# Recognizing a charged site on arsenate reductase

A protein surface crowded with lysines and arginines poses a chemical problem. Its charges invite salt bridges, but every polar group a binder buries must give up water, and glutamates nearby complicate the pairing. Such a site lies on arsenate reductase from an unclassified gammaproteobacterium, approached here by a helical minibinder of 69 residues. All structures are modeled, and every effect on binding is computed from them rather than measured.

Target sequence: MKSIVIYHNPKCSKSRKALEYIKNKNITPKIKLYLEEEITVKEIKNLLKILSIKPIDLIRQHEEEFESYRNKELSDEEIFTLLIKYPKLIERPIIVSDNKAILGRPPEKVLDII

Starting binder: SEELRRRLDELIRRLREKFGEEAERYLEEIEPDMYEYLDEENIELAEEAFERYKGNVKKVFRELYDIFQ

Modelled complex:
């Protein structure tokens, strides 16, 4: 039985569609409501590693909380600090299956790892 | 569904009527996803956002962005 975690925002249509795909496969995922639940720098680093993306690519750069940083070159540590301080900046949904992860954008990508 | 699409068509018409050219700039970016990922919950949330914040184009579209993007 696969262990599936979805980092979920219930307000986001793409996040809901990804969850729907998982449930349609008769999988009950662990749902991490990352806007309400604590997320640590260690957790962010692990997600970036298994997503195989750059830290800046996890930031939703259009968000108002990121506006003052858009023209700045940020270190990885500065990015981690921003993501913890402003969880709304975290791109979603993130789907983790054991040692694999993907960003569900478009949400159909979840079908590749579940 | 055809009914959900009609509701979305009407909402987009109201957005354009209320905000004019400002709405067009936001819609250029978001409208395809609004149609592609339309469901009953999305349209309800979108309609509520418009009614709640219809005096503020930025706030309406930030809510729509959160829903569809």
């Amino acid at each position: 039985m696969k262990s599936i975690v979805i980092y979920h925002n219930p307000k986001c249509s793409k996040s809901r569609k990804a969850l729907e795909y998982i449930k349609n496969k008769n999988i009950t995922p662990k749902i991490k409501l990352y806007l309400e639940e604590e997320i640590t720098v260690k957790e962010i680093k692990n997600l970036l590693k298994i997503l195989s993306i750059k830290p800046i690519d996890l930031i939703r750069q259009h968000e108002e909380e990121f506006e003052s940083y858009r023209n700045k070159e940020l270190s990885d540590e500065e990015i981690f600090t921003l993501l913890i301080k402003y969880p709304k900046l975290i791109e979603r949904p993130i789907i983790v299956s054991d040692n694999k992860a993907i960003l569900g954008r478009p949400p159909e990508k979840v079908l590749d790892i579940i | 569904s055809e009914e959900l699409r009609r509701r979305l068509d009407e909402l987009i018409r109201r957005l354009r009527e209320k905000f004019g050219e400002e709405a067009e700039r936001y819609l250029e970016e978001i409208e395809p996803d609004m149609y592609e990922y339309l469901d009953e919950e999305n349209i309800e949330l979108a309609e509520e956002a418009f009614e709640r914040y219809k005096g503020n184009v930025k706030k309406v579209f930030r809510e729509l962005y959160d829903i569809f993007q």

Mutations are always in the binder. Each design is made from, and compared with, the baseline, the best design up to that point.

## Around the target's Ser13, Lys14 and Arg16

The first design has asparagine in place of Asp39, a loop residue salt-bridged to target Arg16, and proline in place of Ile67, whose backbone in helix 4 hydrogen-bonds to target Ser13. On this prediction, the pair would weaken binding. The binder can no longer be placed reliably. Lost charge or a proline-distorted helix could be responsible.

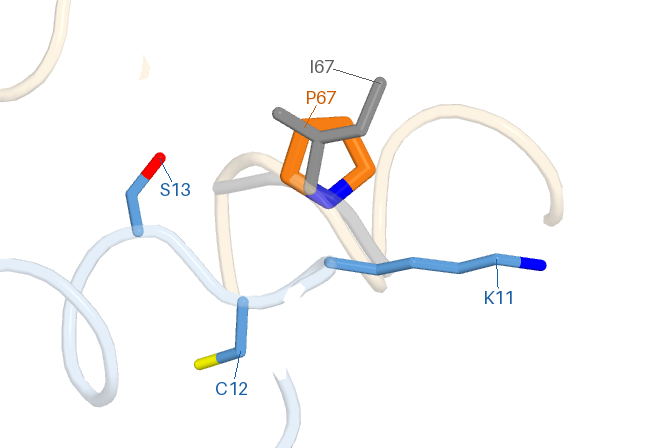
Proline in place of Ile67 near target Lys11, Cys12 and Ser13, with the old side chain gray, the new one orange and target residues blue. The close-ups each come from a single predicted structure, whose polar contacts are dashed; the text goes by what most predictions agree on, which may be fewer bonds.

Next come glutamate in place of Asn42, which hydrogen-bonds from helix 3 to target Arg16, and aspartate in place of Arg62, which lies against target Glu64 from helix 4 and salt-bridges it. Here the computed call is that binding is sharply down. No dependable arrangement emerges. Aspartate may repel target Glu64, but neither mutation can be blamed alone.

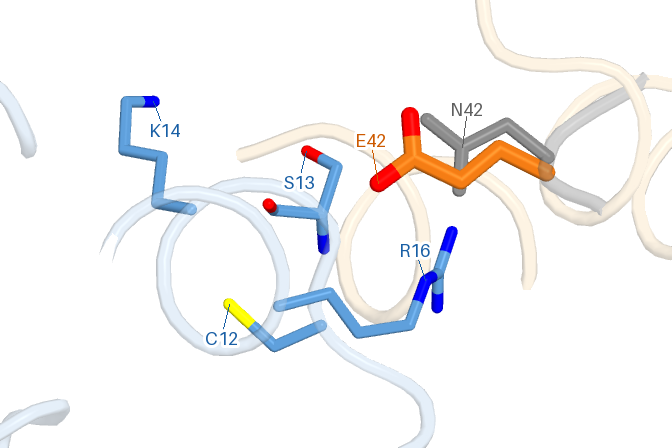
Glutamate in place of Asn42, overlaid on the earlier pose, with target Cys12, Ser13, Lys14 and Arg16.

Lysine in place of Phe68 alters a helix 4 residue whose backbone hydrogen-bonds to target Lys14. For this variant, we'd expect binding far weaker than the baseline's. Its position on the target is uncertain. Plausibly, a positive charge is unwelcome in so basic a neighborhood, or the ring helps support the helix's end.

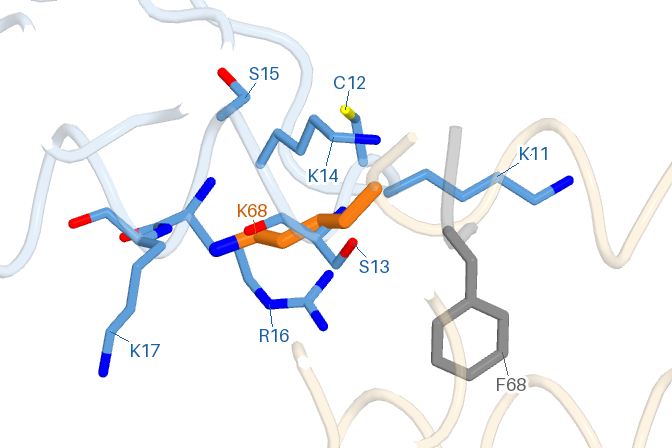
Lysine in place of Phe68, overlaid on the earlier pose, with target Lys11 through Lys17.

Consider leucine in place of Ile67, the residue whose backbone holds target Ser13. It is predicted to improve binding and enters the baseline. Leucine keeps the backbone bonds and adds packing against target Lys11, which may explain the gain, although binder Asn42 loses its bond to target Arg16.

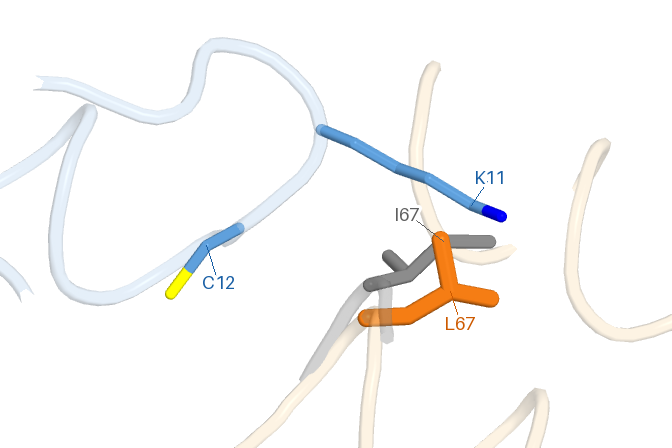
Leucine in place of Ile67, with target Lys11 and Cys12.

## Helix 4 facing the target's His62 and Glu64

Lysine in place of Arg62 changes a residue that now salt-bridges target Glu64 and Glu67, rests on the former and sits near target Arg70. On this prediction, binding would be little different, so arginine stays. Lysine loses those contacts and approaches the like charge of target Lys88, while binder Lys58 parts from target Glu67. These exposed bridges apparently contribute little.

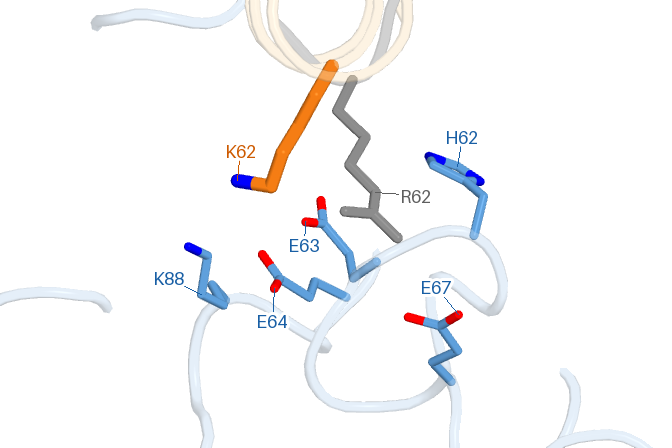
Lysine in place of Arg62, with target His62, Glu63, Glu64, Glu67 and Lys88.

Asparagine in place of Tyr65 removes a ring that rests against target His62. The computed call is that binding is flat, and the mutation is left behind. Asparagine only grazes target Arg60, His62 and Arg92, suggesting that the ring's contact is dispensable.

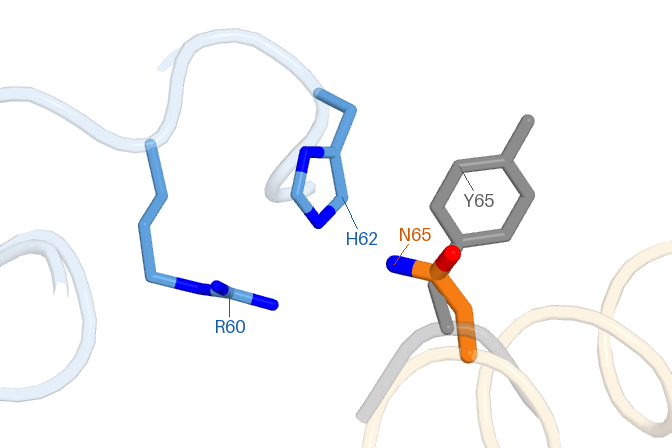
Asparagine in place of Tyr65, with target Arg60 and His62.

## Helix 2 along the target's Lys14

Another design repeats asparagine in place of Tyr65 and adds glutamate in place of Tyr37, whose ring covers target Lys14, Lys17 and Pro107. We'd expect binding on par with the baseline, which stands. Asn65 again makes scant contact, while Glu37 hydrogen-bonds to target Ser13 and salt-bridges both lysines. Elsewhere, binder Asp33 and Asp39 lose their bridges and Asp66 gains one to target Lys88. Gains and losses seem to cancel.

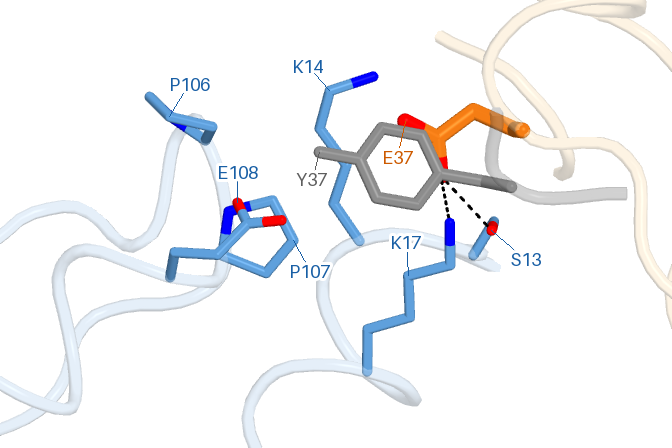
Glutamate in place of Tyr37, with target Ser13, Lys14, Lys17, Pro106, Pro107 and Glu108.

Consider glutamate in place of Asp33, a salt-bridge partner of target Lys14. It tends to leave modeled binding alone and is not adopted. The bridge survives, though binder Glu63 loses its own to target Lys11. The flexible target Lys14 can probably meet either length of acid.

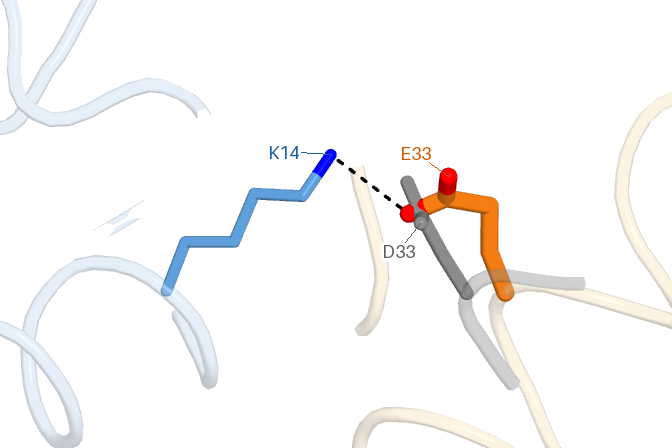
Glutamate in place of Asp33, with target Lys14.

## Between the target's Lys11, Arg16 and Arg105

Threonine in place of Asp66 removes a helix 4 acid that salt-bridges target Lys11 and Arg92 but lies close to target Glu63. On this prediction, binding would be stronger, and threonine joins the baseline. It retains aspartate's packing on target Lys11 and backbone bond to target Arg92. Relief from repulsion, and a lower cost of shedding water, may outweigh the lost bridges.

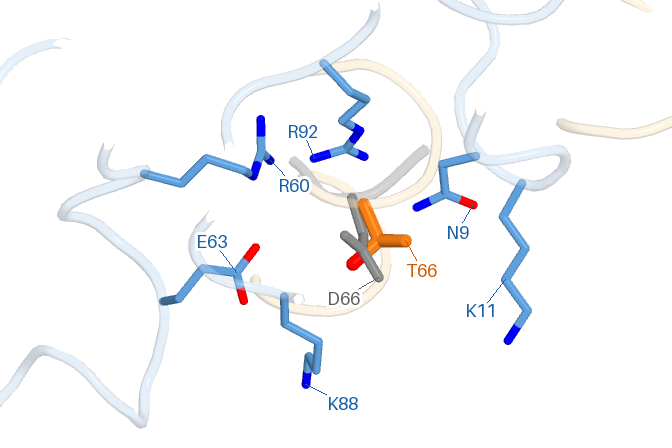
Threonine in place of Asp66, with target Asn9, Lys11, Arg60, Glu63, Lys88 and Arg92.

Alanine in place of Asn42 trims a side chain that by now only brushes target Ser13 and Arg16. The computed call is that binding is up, so alanine is kept. It makes just as little contact, but binder Asp33 now packs against target Lys14 and the Tyr37 backbone bonds to target Ser13. Removing an idle amide may let the neighbors settle, and alanine also favors helices.

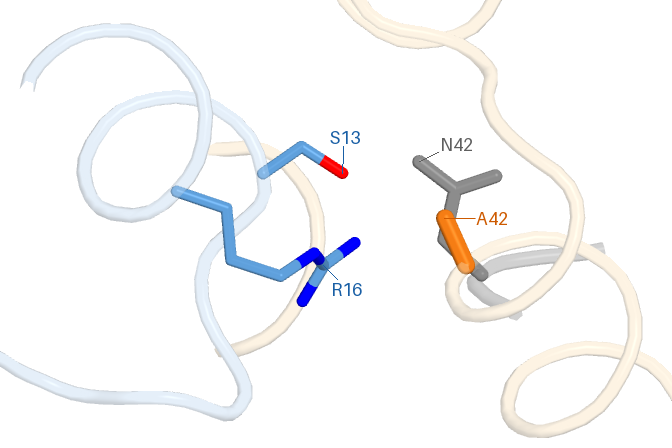
Alanine in place of Asn42, with target Ser13 and Arg16.

The next design restores isoleucine in place of Leu67, which contacts target Lys11 and Ser13, and puts asparagine in place of the terminal Gln69, whose backbone bonds to target Arg60 and Arg105. We'd expect binding stronger than the baseline's, and both mutations carry forward. The backbone bonds persist, and Asn69 adds a side-chain hydrogen bond to target Arg105. Binder Leu45 takes over packing on target Lys11, while Asp33 loses its packing on target Lys14. The new contacts may help, but the credit cannot be divided.

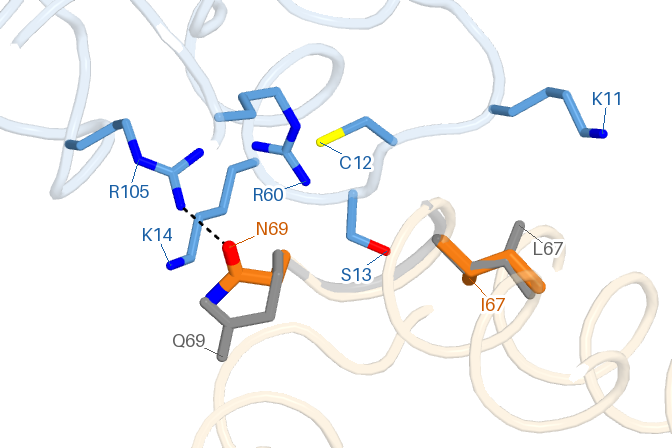
Asparagine in place of Gln69 and isoleucine in place of Leu67, with target Lys11 through Lys14, Arg60 and Arg105.

Consider glutamate in place of Asp39, the loop's link to target Arg16. It is predicted to worsen binding, so aspartate remains. Glutamate preserves the bridge and adds a hydrogen bond to target Ser13, yet binder Leu45 leaves target Lys11. The longer side chain may nudge the binder out of register.

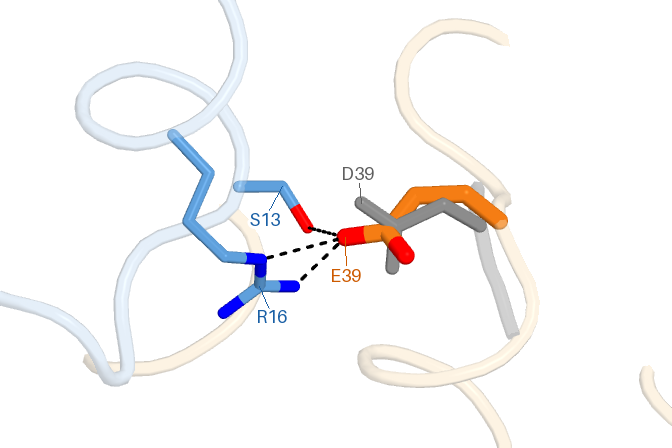
Glutamate in place of Asp39, with target Ser13 and Arg16.

## The rim at the target's His62 and Glu64

Tyrosine in place of Glu29 replaces a helix 2 residue hydrogen-bonded to target His62. On this prediction, binding would be much the same, and the baseline holds. The ring lies against that histidine, while binder Lys58 and Tyr65 gain contacts with target Glu64 and Glu63, respectively. Packing appears to serve about as well as the hydrogen bond.

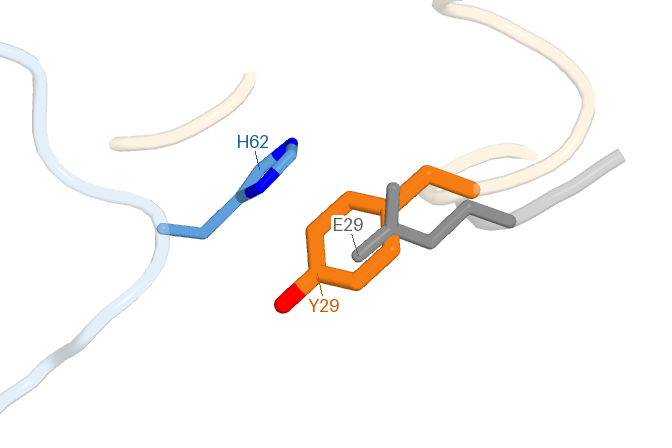
Tyrosine in place of Glu29, with target His62.

Methionine in place of Arg62 takes the charge from a residue that packs against and salt-bridges target Glu64. The computed call is that binding is flat, and arginine is retained. Methionine keeps the packing, joined by binder Lys58. As with lysine, the salt bridge appears expendable.

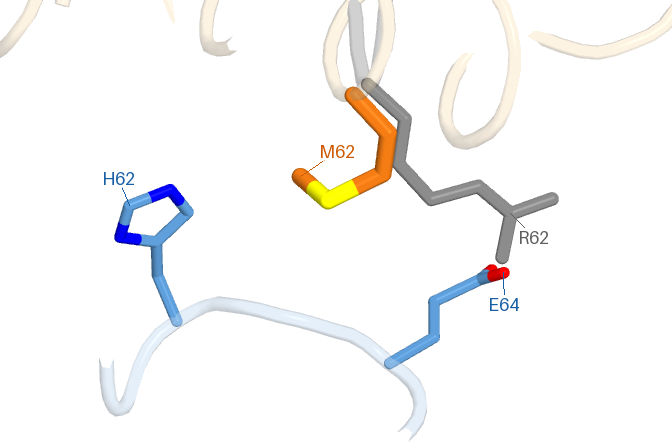
Methionine in place of Arg62, with target His62 and Glu64.

## Tyr37 and the binder's adjoining loop

Leucine in place of Tyr37 shrinks a residue that covers target Lys14 and Pro107 and bonds through its backbone to target Ser13. We'd expect binding weaker than the baseline's, so tyrosine stays. Leucine still contacts target Ser13 and Lys14 but misses Pro107, and binder Glu29 and Glu41 lose polar contacts. Unlike glutamate earlier, it offers no salt bridges in exchange for the ring, which may explain the difference.

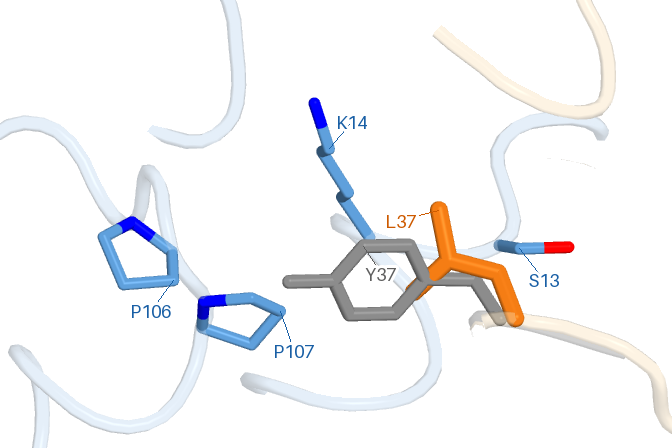
Leucine in place of Tyr37, with target Ser13, Lys14, Pro106 and Pro107.

Consider alanine in place of Asp39, which deletes the carboxylate paired with target Arg16. It is predicted to worsen binding greatly and is set aside. Alanine finds no lasting contact, and the Tyr37 backbone releases target Ser13. Together with the glutamate result, this suggests that both charge and length matter here.

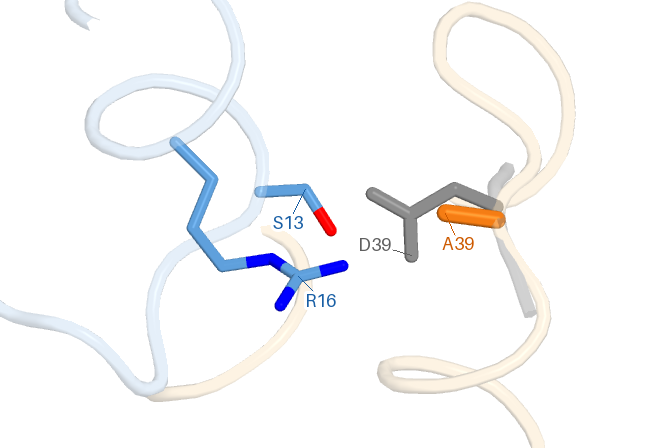
Alanine in place of Asp39, with target Ser13 and Arg16.

## What the site favors

The best design has alanine in place of Asn42, threonine in place of Asp66 and asparagine in place of Gln69, with the original Ile67 restored. Its interface is modeled with confidence, and its predicted binding is far stronger than the starting binder's.

Final binder: SEELRRRLDELIRRLREKFGEEAERYLEEIEPDMYEYLDEEAIELAEEAFERYKGNVKKVFRELYTIFN

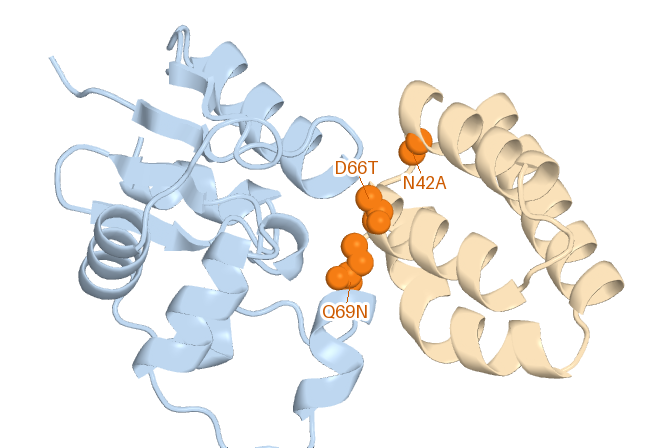
The whole final complex, with the target pale blue, the binder pale orange and side chains that differ from the start as orange spheres.

The predictions favor a short acid at binder position 39 for target Arg16, and a tyrosine at 37 across target Lys14 and Pro107, though glutamate there is tolerated in one context. The binder's C-terminal backbone carries hydrogen bonds to target Ser13, Arg60, Arg92 and Arg105. Along that stretch, the models favor neutral threonine at 66, leucine or isoleucine at 67, phenylalanine at 68 and, with isoleucine at 67, asparagine at 69. A small side chain suits position 42, while 29, 33, 62 and 65 accept some variety.

The predictions argue against lysine at 68, leucine at 37, and lengthening or removing the acid at 39. Proline at 67, asparagine at 39, glutamate at 42 and aspartate at 62 are suspect, but appear only in pairs. Even on this basic surface, the models favor an acid precisely placed over simply having more salt bridges.